# Tuning a minibinder against a Campylobacter RelE/ParE toxin

The target is a RelE/ParE family toxin from a type II toxin-antitoxin system of Campylobacter.

Target sequence: MNIILTEYFIESLGKIVDFIAKGSEARADKFADDVFAAIQSATFMPKKHRKNEFLGDENARDIIFKGYVITFCIKENELEVLEIFKENLPSFY

Starting minibinder, 63 residues: MSLKDRIKKALIENIEENGEGEPEIKKKDGLFFVEFPLEGYPVTIRAQTKERLKAVINYLLSP

Predicted starting complex, target first:
């Protein structure tokens, strides 16, 4: 299964990682490692994750991770990672 | 090692392997892609234009 990282996801992740790094570079590195590990883990059973309630797509799912949400879309043999955001702050604005 | 540094390392290895000194940019369905293995997993970076894809790659390759 191929992992597709969108431009928007990379940009969003970079902002979060940069913010954490201002307080602790070690915590930022650990966070980034955990995010990527969570995405890789999702390739095994992608449909077991929570349905995304903000998208109308049945194939959109959320990974819940330490107060963050990673949104991905399941296609034929692709897992498309769309965005990452803090659970209390939606990324569309 | 940061996520950016891990992606940078994988991109450099992929560029060295292709022998052209540049990332191979592919086009499909009006979108642009760079594909590479990241720590054993097939990963793709996607952008709407070639220029935006190059900008993301240059950011990832920067120190």
């Amino acid at each position: 299964m191929n992992i597709i990282l969108t431009e928007y996801f990379i940009e969003s992740l970079g902002k979060i990682v940069d913010f954490i790094a201002k307080g602790s570079e070690a915590r930022a590195d650990k966070f980034a490692d955990d995010v990527f590990a969570a995405i890789q883990s999702a390739t095994f059973m992608p449909k077991k994750h929570r349905k995304n309630e903000f998208l109308g797509d049945e194939n959109a799912r959320d990974i819940i991770f330490k107060g963050y949400v990673i949104t991905f879309c399941i296609k034929e043999n692709e897992l498309e990672v769309l965005e990452i955001f803090k659970e209390n702050l939606p990324s569309f604005y | 090692m940061s996520l950016k540094d891990r992606i940078k390392k994988a991109l450099i290895e992929n560029i060295e392997e292709n022998g052209e000194g540049e990332p191979e940019i592919k086009k499909k369905d009006g979108l642009f892609f760079v594909e590479f293995p990241l720590e054993g997993y097939p990963v793709t970076i996607r952008a709407q234009t070639k220029e935006r894809l190059k900008a993301v790659i240059n950011y990832l390759l920067s120190p």

The site takes in the target's N-terminal strand, the helical surfaces around I10 and F36, and the strand residues K75, E78 and E80. All structures and binding effects described here are computed predictions, not measurements.

Each round makes one or more swaps in the binder and compares the result with the reference, the best design so far.

## Round 1: R6H+R46F

Problem: True or false: the R6H+R46F variant is predicted to bind less tightly than the reference.

Solution: True, predicted binding weakens. The binder gives up arginines in helix 1 and strand 3 for ring side chains. Neither design can be placed reliably on the target, so contacts cannot explain the loss. The start remains the reference.

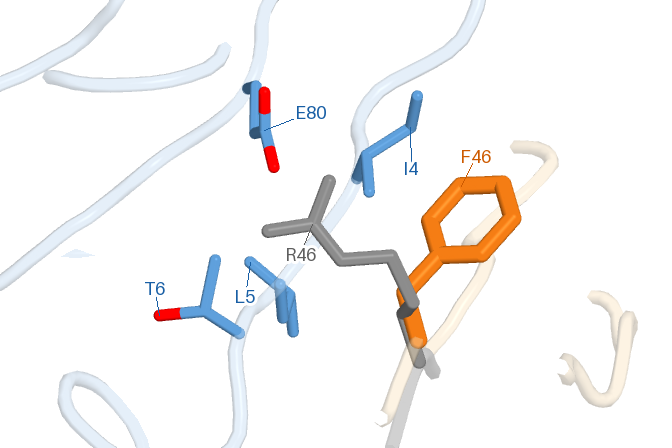
R46F near target I4, L5, T6 and E80, with the old side chain gray, the new one orange and target residues blue. Only one of the repeated predictions is pictured each time, with dashes for its possible hydrogen bonds; the text goes by what most predictions agree on, which may be fewer bonds.

## Round 2: L38F+R46E+A47R

Problem: Which direction does predicted affinity move with L38F+R46E+A47R?

Solution: Downward. Binder strand 2 gains an aromatic ring, while strand 3 has its charge reversed at 46 and gains an arginine next door. The binding mode stays uncertain, no single swap can be blamed, and all are dropped.

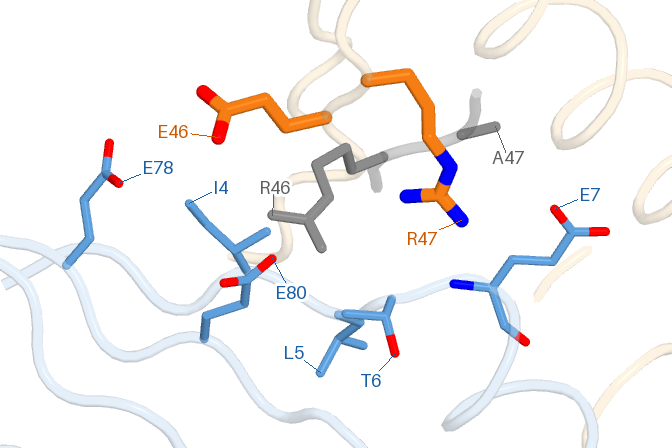
R46E+A47R near target I4, E7, E78 and E80.

## Round 3: N18L+G19P+Y41N

Problem: Which direction does modelled binding move with N18L+G19P+Y41N?

Solution: Nowhere; it stays about flat. This variant does settle on the target, with binder N41 in strand 3 grazing target Q40. Binder L18 in helix 1 and P19 in the following loop make no lasting contact. The reference stands.

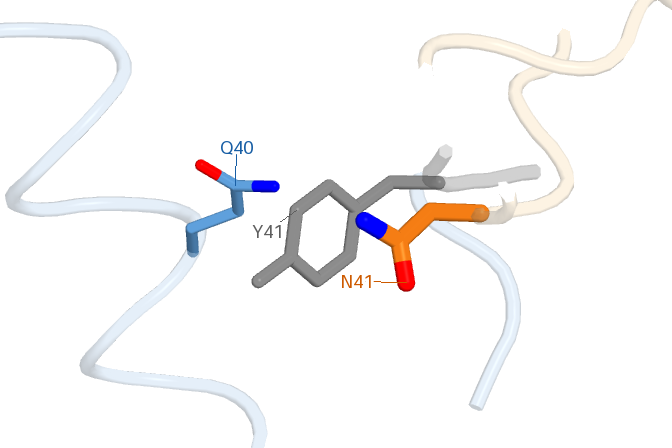
Y41N beside target Q40.

## Round 4: T44F+R46W+R52H

Problem: Predict the direction in which T44F+R46W+R52H shifts affinity.

Solution: Downward; affinity likely drops. Bulky aromatics enter binder strand 3, and helix 2 loses an arginine. Without a trustworthy model of either complex, the cause stays open. The swaps are discarded.

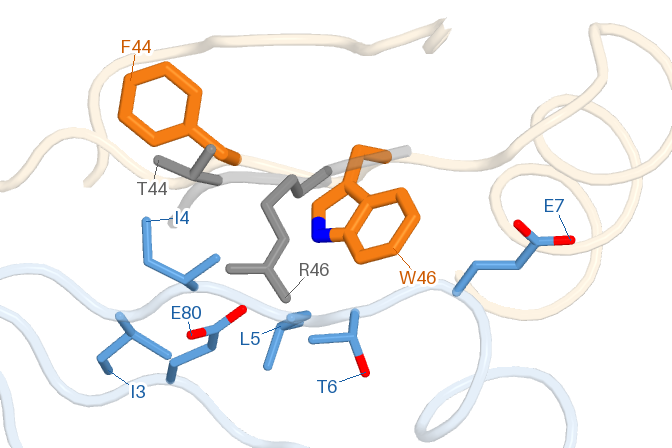
T44F+R46W near target I3, I4, L5, E7 and E80.

## Round 5: M1R+R6Y+V56N

Problem: Is the M1R+R6Y+V56N variant expected to bind less well than the reference?

Solution: No, about as well. An arginine effectively moves from binder helix 1 to the N-terminus, and a hydrophobic position in helix 2 turns polar. Placement on the target remains unresolved, and nothing is carried forward.

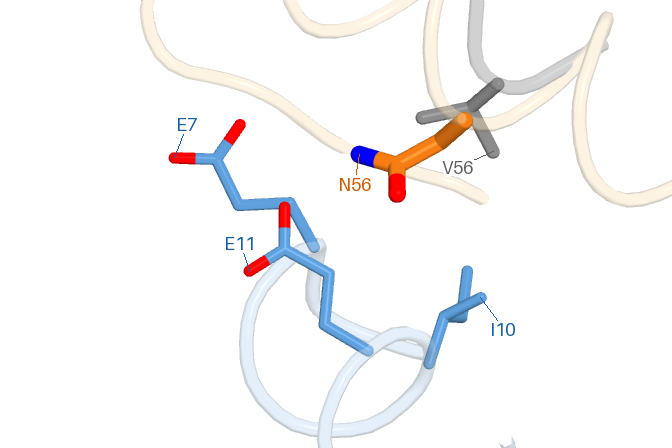
V56N near target E7, I10 and E11.

## Round 6: M1S+V43R+I45F

Problem: True or false: the M1S+V43R+I45F variant has weaker predicted binding than the reference.

Solution: True, it is weaker. Besides a smaller first residue, the binder takes a long charged side chain and an aromatic ring in place of branched hydrophobic residues in strand 3. No dependable contacts explain the result, and the start is retained.

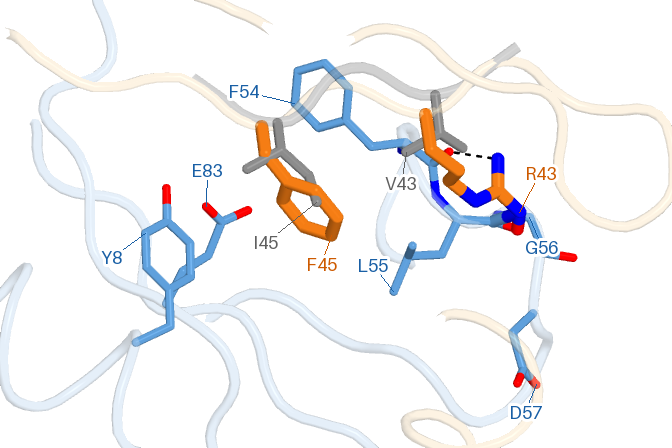
V43R+I45F near target Y8, F54, L55, D57 and E83, with the old binder laid onto the new pose.

## Round 7: I45K+R46N

Problem: Which direction does computed affinity move with I45K+R46N?

Solution: Downward, so the swaps are dropped. Lysine and asparagine generally suit a strand less well than the residues they replace, which might unsettle binder strand 3. That is only a guess, since neither complex is well defined.

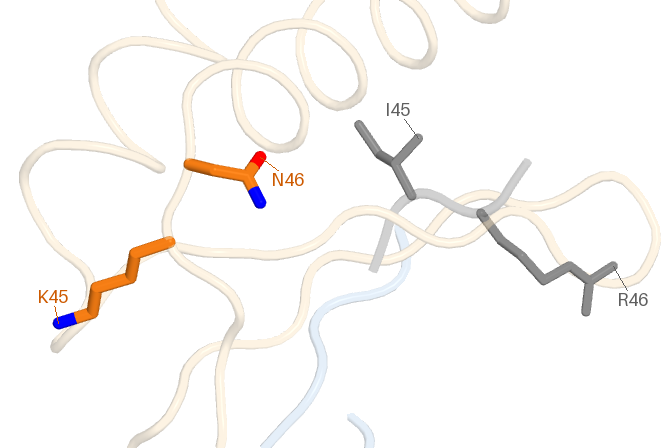
I45K+R46N with the old binder laid onto the new pose and no target residue close enough to draw.

## Round 8: M1K+R6Y+R46Q

Problem: Which direction does predicted binding move with M1K+R6Y+R46Q?

Solution: Nowhere; it stays roughly level. A defined complex does appear: binder Q46 rests against target I4, hydrogen-bonds to target E80, and pairs its backbone with target L5 and E7. Binder Y6 only brushes target D33, and binder K1 finds no steady partner. Plausible contacts alone do not guarantee a gain, and the reference is unchanged.

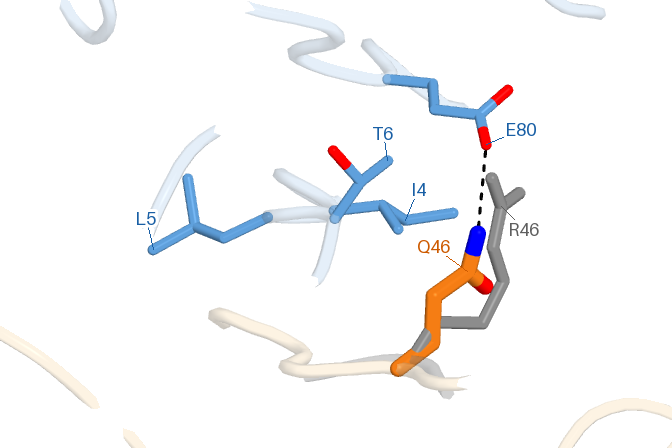
R46Q near target I4, L5, T6 and E80.

## Round 9: R46T

Problem: Predict the direction in which R46T shifts affinity.

Solution: Neither direction; affinity is likely about unchanged. Threonine suits strands, but putting it in binder strand 3 leaves the docking as uncertain as before. The binder keeps R46.

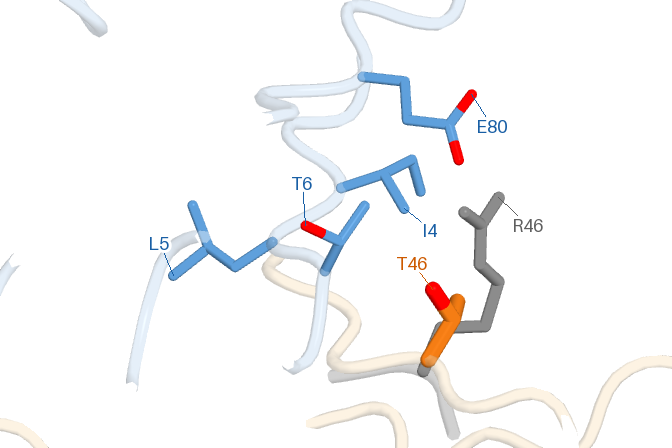
R46T near target I4, L5, T6 and E80.

## Round 10: E39D

Problem: Is the E39D variant predicted to bind less well than the reference?

Solution: No, it is predicted to bind far better, and it becomes the reference. The swap keeps the negative charge but shortens the side chain by one methylene, in the loop between binder strands 2 and 3. The binder now takes a definite position, with D39 lightly touching target F36 and Q40. So faint a contact does not explain so large a gain. Aspartate often suits tight turns, so it may help shape the loop and align the neighboring strands.

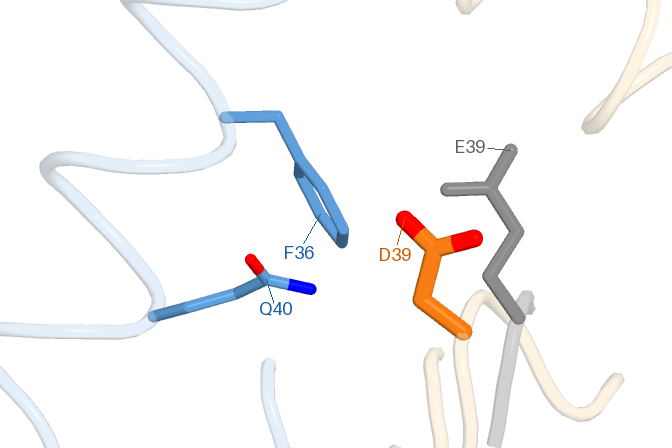
E39D beside target F36 and Q40.

## Round 11: Y41T+Q48G

Problem: True or false: the Y41T+Q48G variant is modelled to bind less tightly than the reference.

Solution: False; modelled binding tightens, and both swaps join the reference. Binder Y41 lies against target I3 and Q40, whereas the smaller T41 keeps the I3 contact and hydrogen-bonds to Q40. Binder loop position 48 skims target E7 both before and after. The new hydrogen bond or glycine's backbone freedom could be helping, but this round cannot separate them.

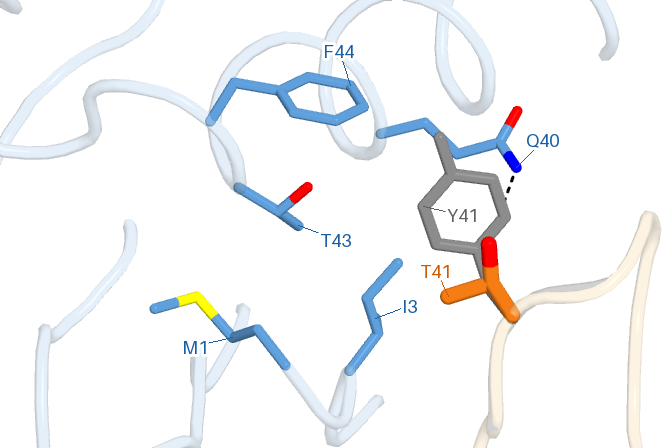
Y41T among target M1, I3, Q40, T43 and F44.

## Round 12: L3K+L38I+I45Y

Problem: Which direction does predicted affinity move with L3K+L38I+I45Y?

Solution: Steeply downward. In the reference, binder L3 in helix 1 nestles against target A32, D33 and F36. Binder L38 in strand 2 also meets target F36, and binder I45 in strand 3 meets target I10. With a charge, a different branching and a larger ring at these positions, the binder no longer docks reliably. Disrupted hydrophobic packing is a likely cause, though each swap's share is unknown. None is kept.

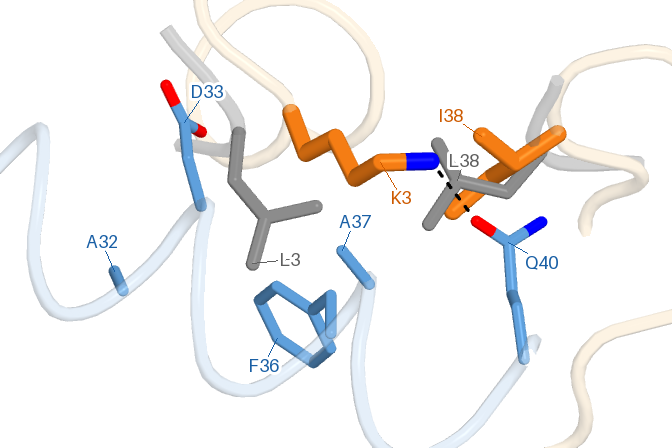
L3K+L38I near target A32, D33, F36 and Q40.

## Round 13: T44I+Y59A

Problem: Which direction does computed binding move with T44I+Y59A?

Solution: Downward, and the reference stands. In binder strand 3, I44 keeps the backbone pairing with target I3 and L5 and the packing against I4, but it lacks threonine's hydroxyl and loses the hydrogen bond to target N2. In helix 2, A59 gives up the tyrosine's contact with target G14. Either loss could matter. Elsewhere, binder L3 and P42 stop packing against target D33 and N2, respectively, and binder R46 loses its backbone bond to target E7.

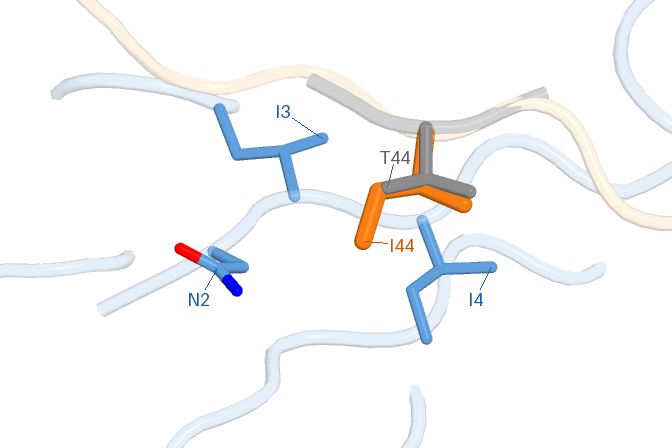
T44I beside target N2, I3 and I4.

## Round 14: A10K+T41Y+P63Q

Problem: Predict the direction in which A10K+T41Y+P63Q shifts affinity.

Solution: Upward; affinity likely rises, and this variant becomes the reference. The restored binder Y41 leans on target I3 and Q40, while binder D39 takes over hydrogen bonding to Q40 and settles against target F36. Binder K10 in helix 1 has no stable target contact, and the terminal Q63 just reaches target D18.

Binder R46 also gains a salt bridge to target E78. Its backbone bond to target E7 disappears, as does binder L3's packing against target D33, so those contacts seem dispensable. No swap can be credited alone, especially as opposite changes at position 41 have both accompanied gains.

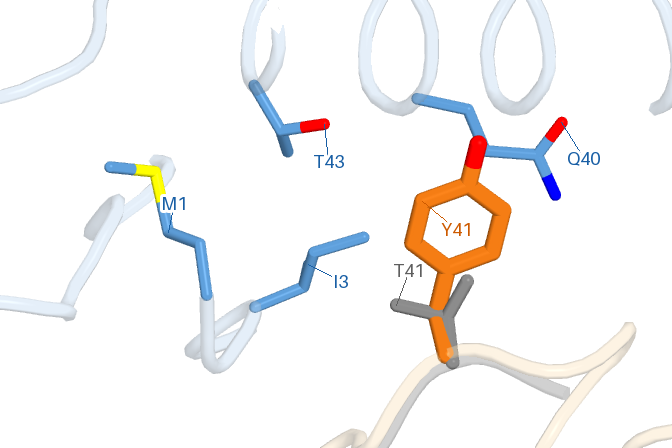
T41Y among target M1, I3, Q40 and T43.

## Round 15: E13K

Problem: Is the E13K variant expected to bind less well than the reference?

Solution: No, about as well. This position in binder helix 1 does not engage the target with either charge. Binder R46 trades its salt bridge with target E78 for the backbone bond to E7, and binder L3 again packs against target D33. These shifts bring no clear benefit, so the swap is left out.

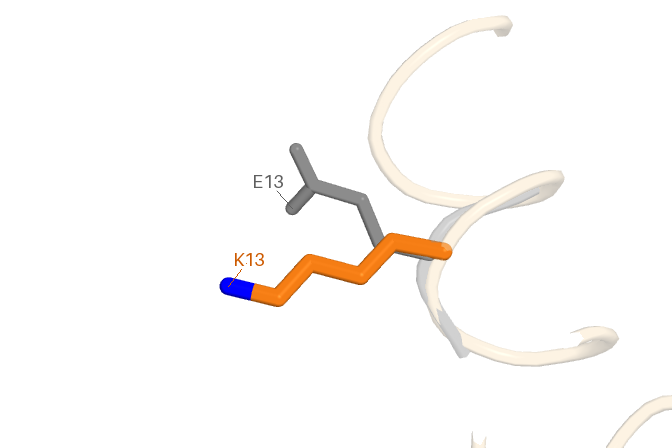
E13K, with no target residue close enough to draw.

## Round 16: I12L+R52K

Problem: True or false: the I12L+R52K variant is predicted to bind less tightly than the reference.

Solution: False; predicted binding is roughly equal. Binder position 12 in helix 1 makes no persistent target contact in either form. In helix 2, K52 still lies against target E7 but loses the arginine's salt bridge, apparently at little cost. The reference stays.

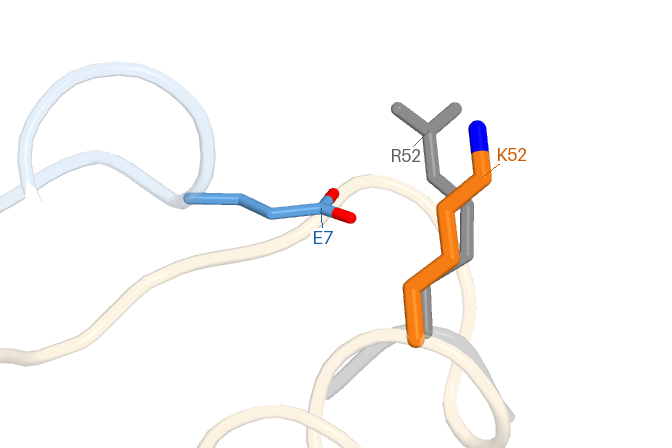
R52K beside target E7.

## Round 17: P42E+V56F+Y59W

Problem: Which direction does modelled affinity move with P42E+V56F+Y59W?

Solution: Sharply downward, and the swaps are discarded. In binder strand 3, E42 adds a backbone bond to target M1 but loses proline's packing against N2. In helix 2, F56 keeps target I10 but loses E7, while W59 leaves target I10 for L13, G14 and V17.

The binder's N-terminal end shifts too: its S2 and L3 lose contacts with target D29, A32 and D33, even as its K4 gains a salt bridge to D33. The larger rings may wedge the binder out of position, although losing the proline could also contribute.

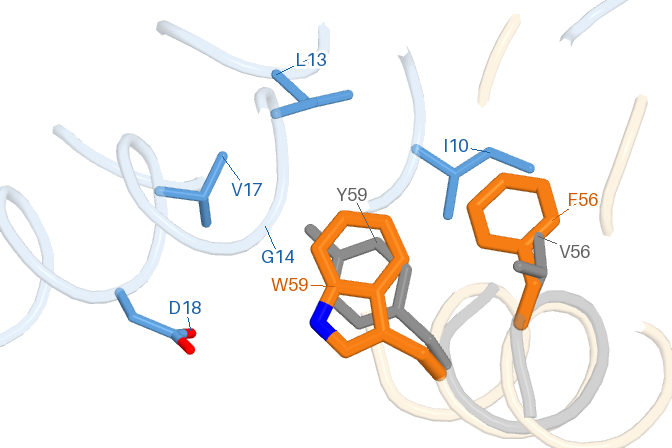
V56F+Y59W near target I10, L13, G14 and V17, with the old binder laid onto the new pose.

## Round 18: R52K

Problem: Which direction does predicted binding move with R52K alone?

Solution: Nowhere; it stays about flat. Binder K52 again keeps the packing against target E7 without the salt bridge. Isolating the swap suggests that this bridge adds little, and that I12L masks no major effect in round 16. The reference keeps R52.

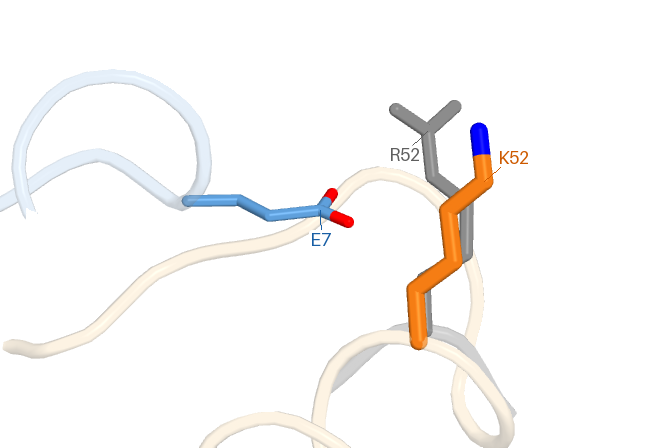
R52K next to target E7.

## Round 19: I45L+V56H

Problem: Predict the direction in which I45L+V56H shifts affinity.

Solution: Downward; affinity likely drops a long way. Binder L45 in strand 3 keeps target I10 and adds L5, but H56 in helix 2 leaves target I10 and lies against E7 and E11. Farther off, binder D39 loses target F36 and Q40, and binder Y41 loses target I3, although binder R46 gains packing against target E80. A larger, more polar ring may fit the valine's space poorly, but the leucine could share the blame. Neither is kept.

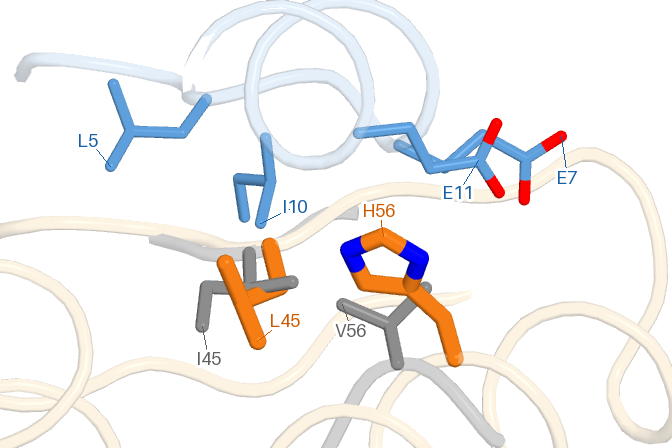
I45L+V56H near target L5, E7, I10 and E11.

## The resulting design

The best design comes from round 14 and is predicted to bind far better than the start. It carries A10K+E39D+Q48G+P63Q, with position 41 back at its original tyrosine.

Final sequence: MSLKDRIKKKLIENIEENGEGEPEIKKKDGLFFVEFPLDGYPVTIRAGTKERLKAVINYLLSQ

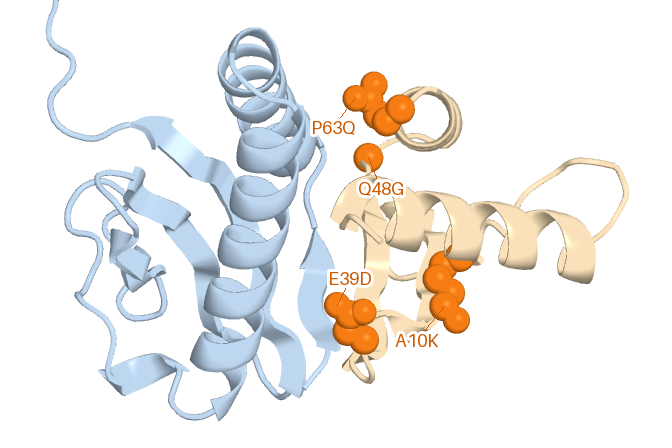
The whole final complex, with the target pale blue, the binder pale orange and side chains that differ from the start as orange spheres.

## What this target wants from a binder

The predictions favor a binder strand that pairs with the target's N-terminal strand, here through backbone bonds from binder P42 and T44 to target I3 and L5. Threonine at 44 also offers a hydrogen bond to target N2. In the preceding binder loop, aspartate at 39 is the only swap shown to bring a large predicted gain by itself. Binder position 41 accepts tyrosine or threonine against target I3 and Q40.

On either side of that strand, the models favor snug hydrophobic packing. Binder L3, L38 and V43 gather around target F36, while binder I45, V56, Y59 and L60 surround target I10. Positive side chains complement the acidic rim: binder K4 meets target E25, binder R6 meets D33, and binder R46 meets E78 and E80. Either arginine or lysine serves at binder position 52.

The predictions argue against adding bulk or charge to the hydrophobic patches, particularly at binder positions 3, 45 and 56, and against stripping the hydroxyl at 44 together with the ring at 59. These warnings come from combined swaps, so they apply more firmly to each group than to any one residue.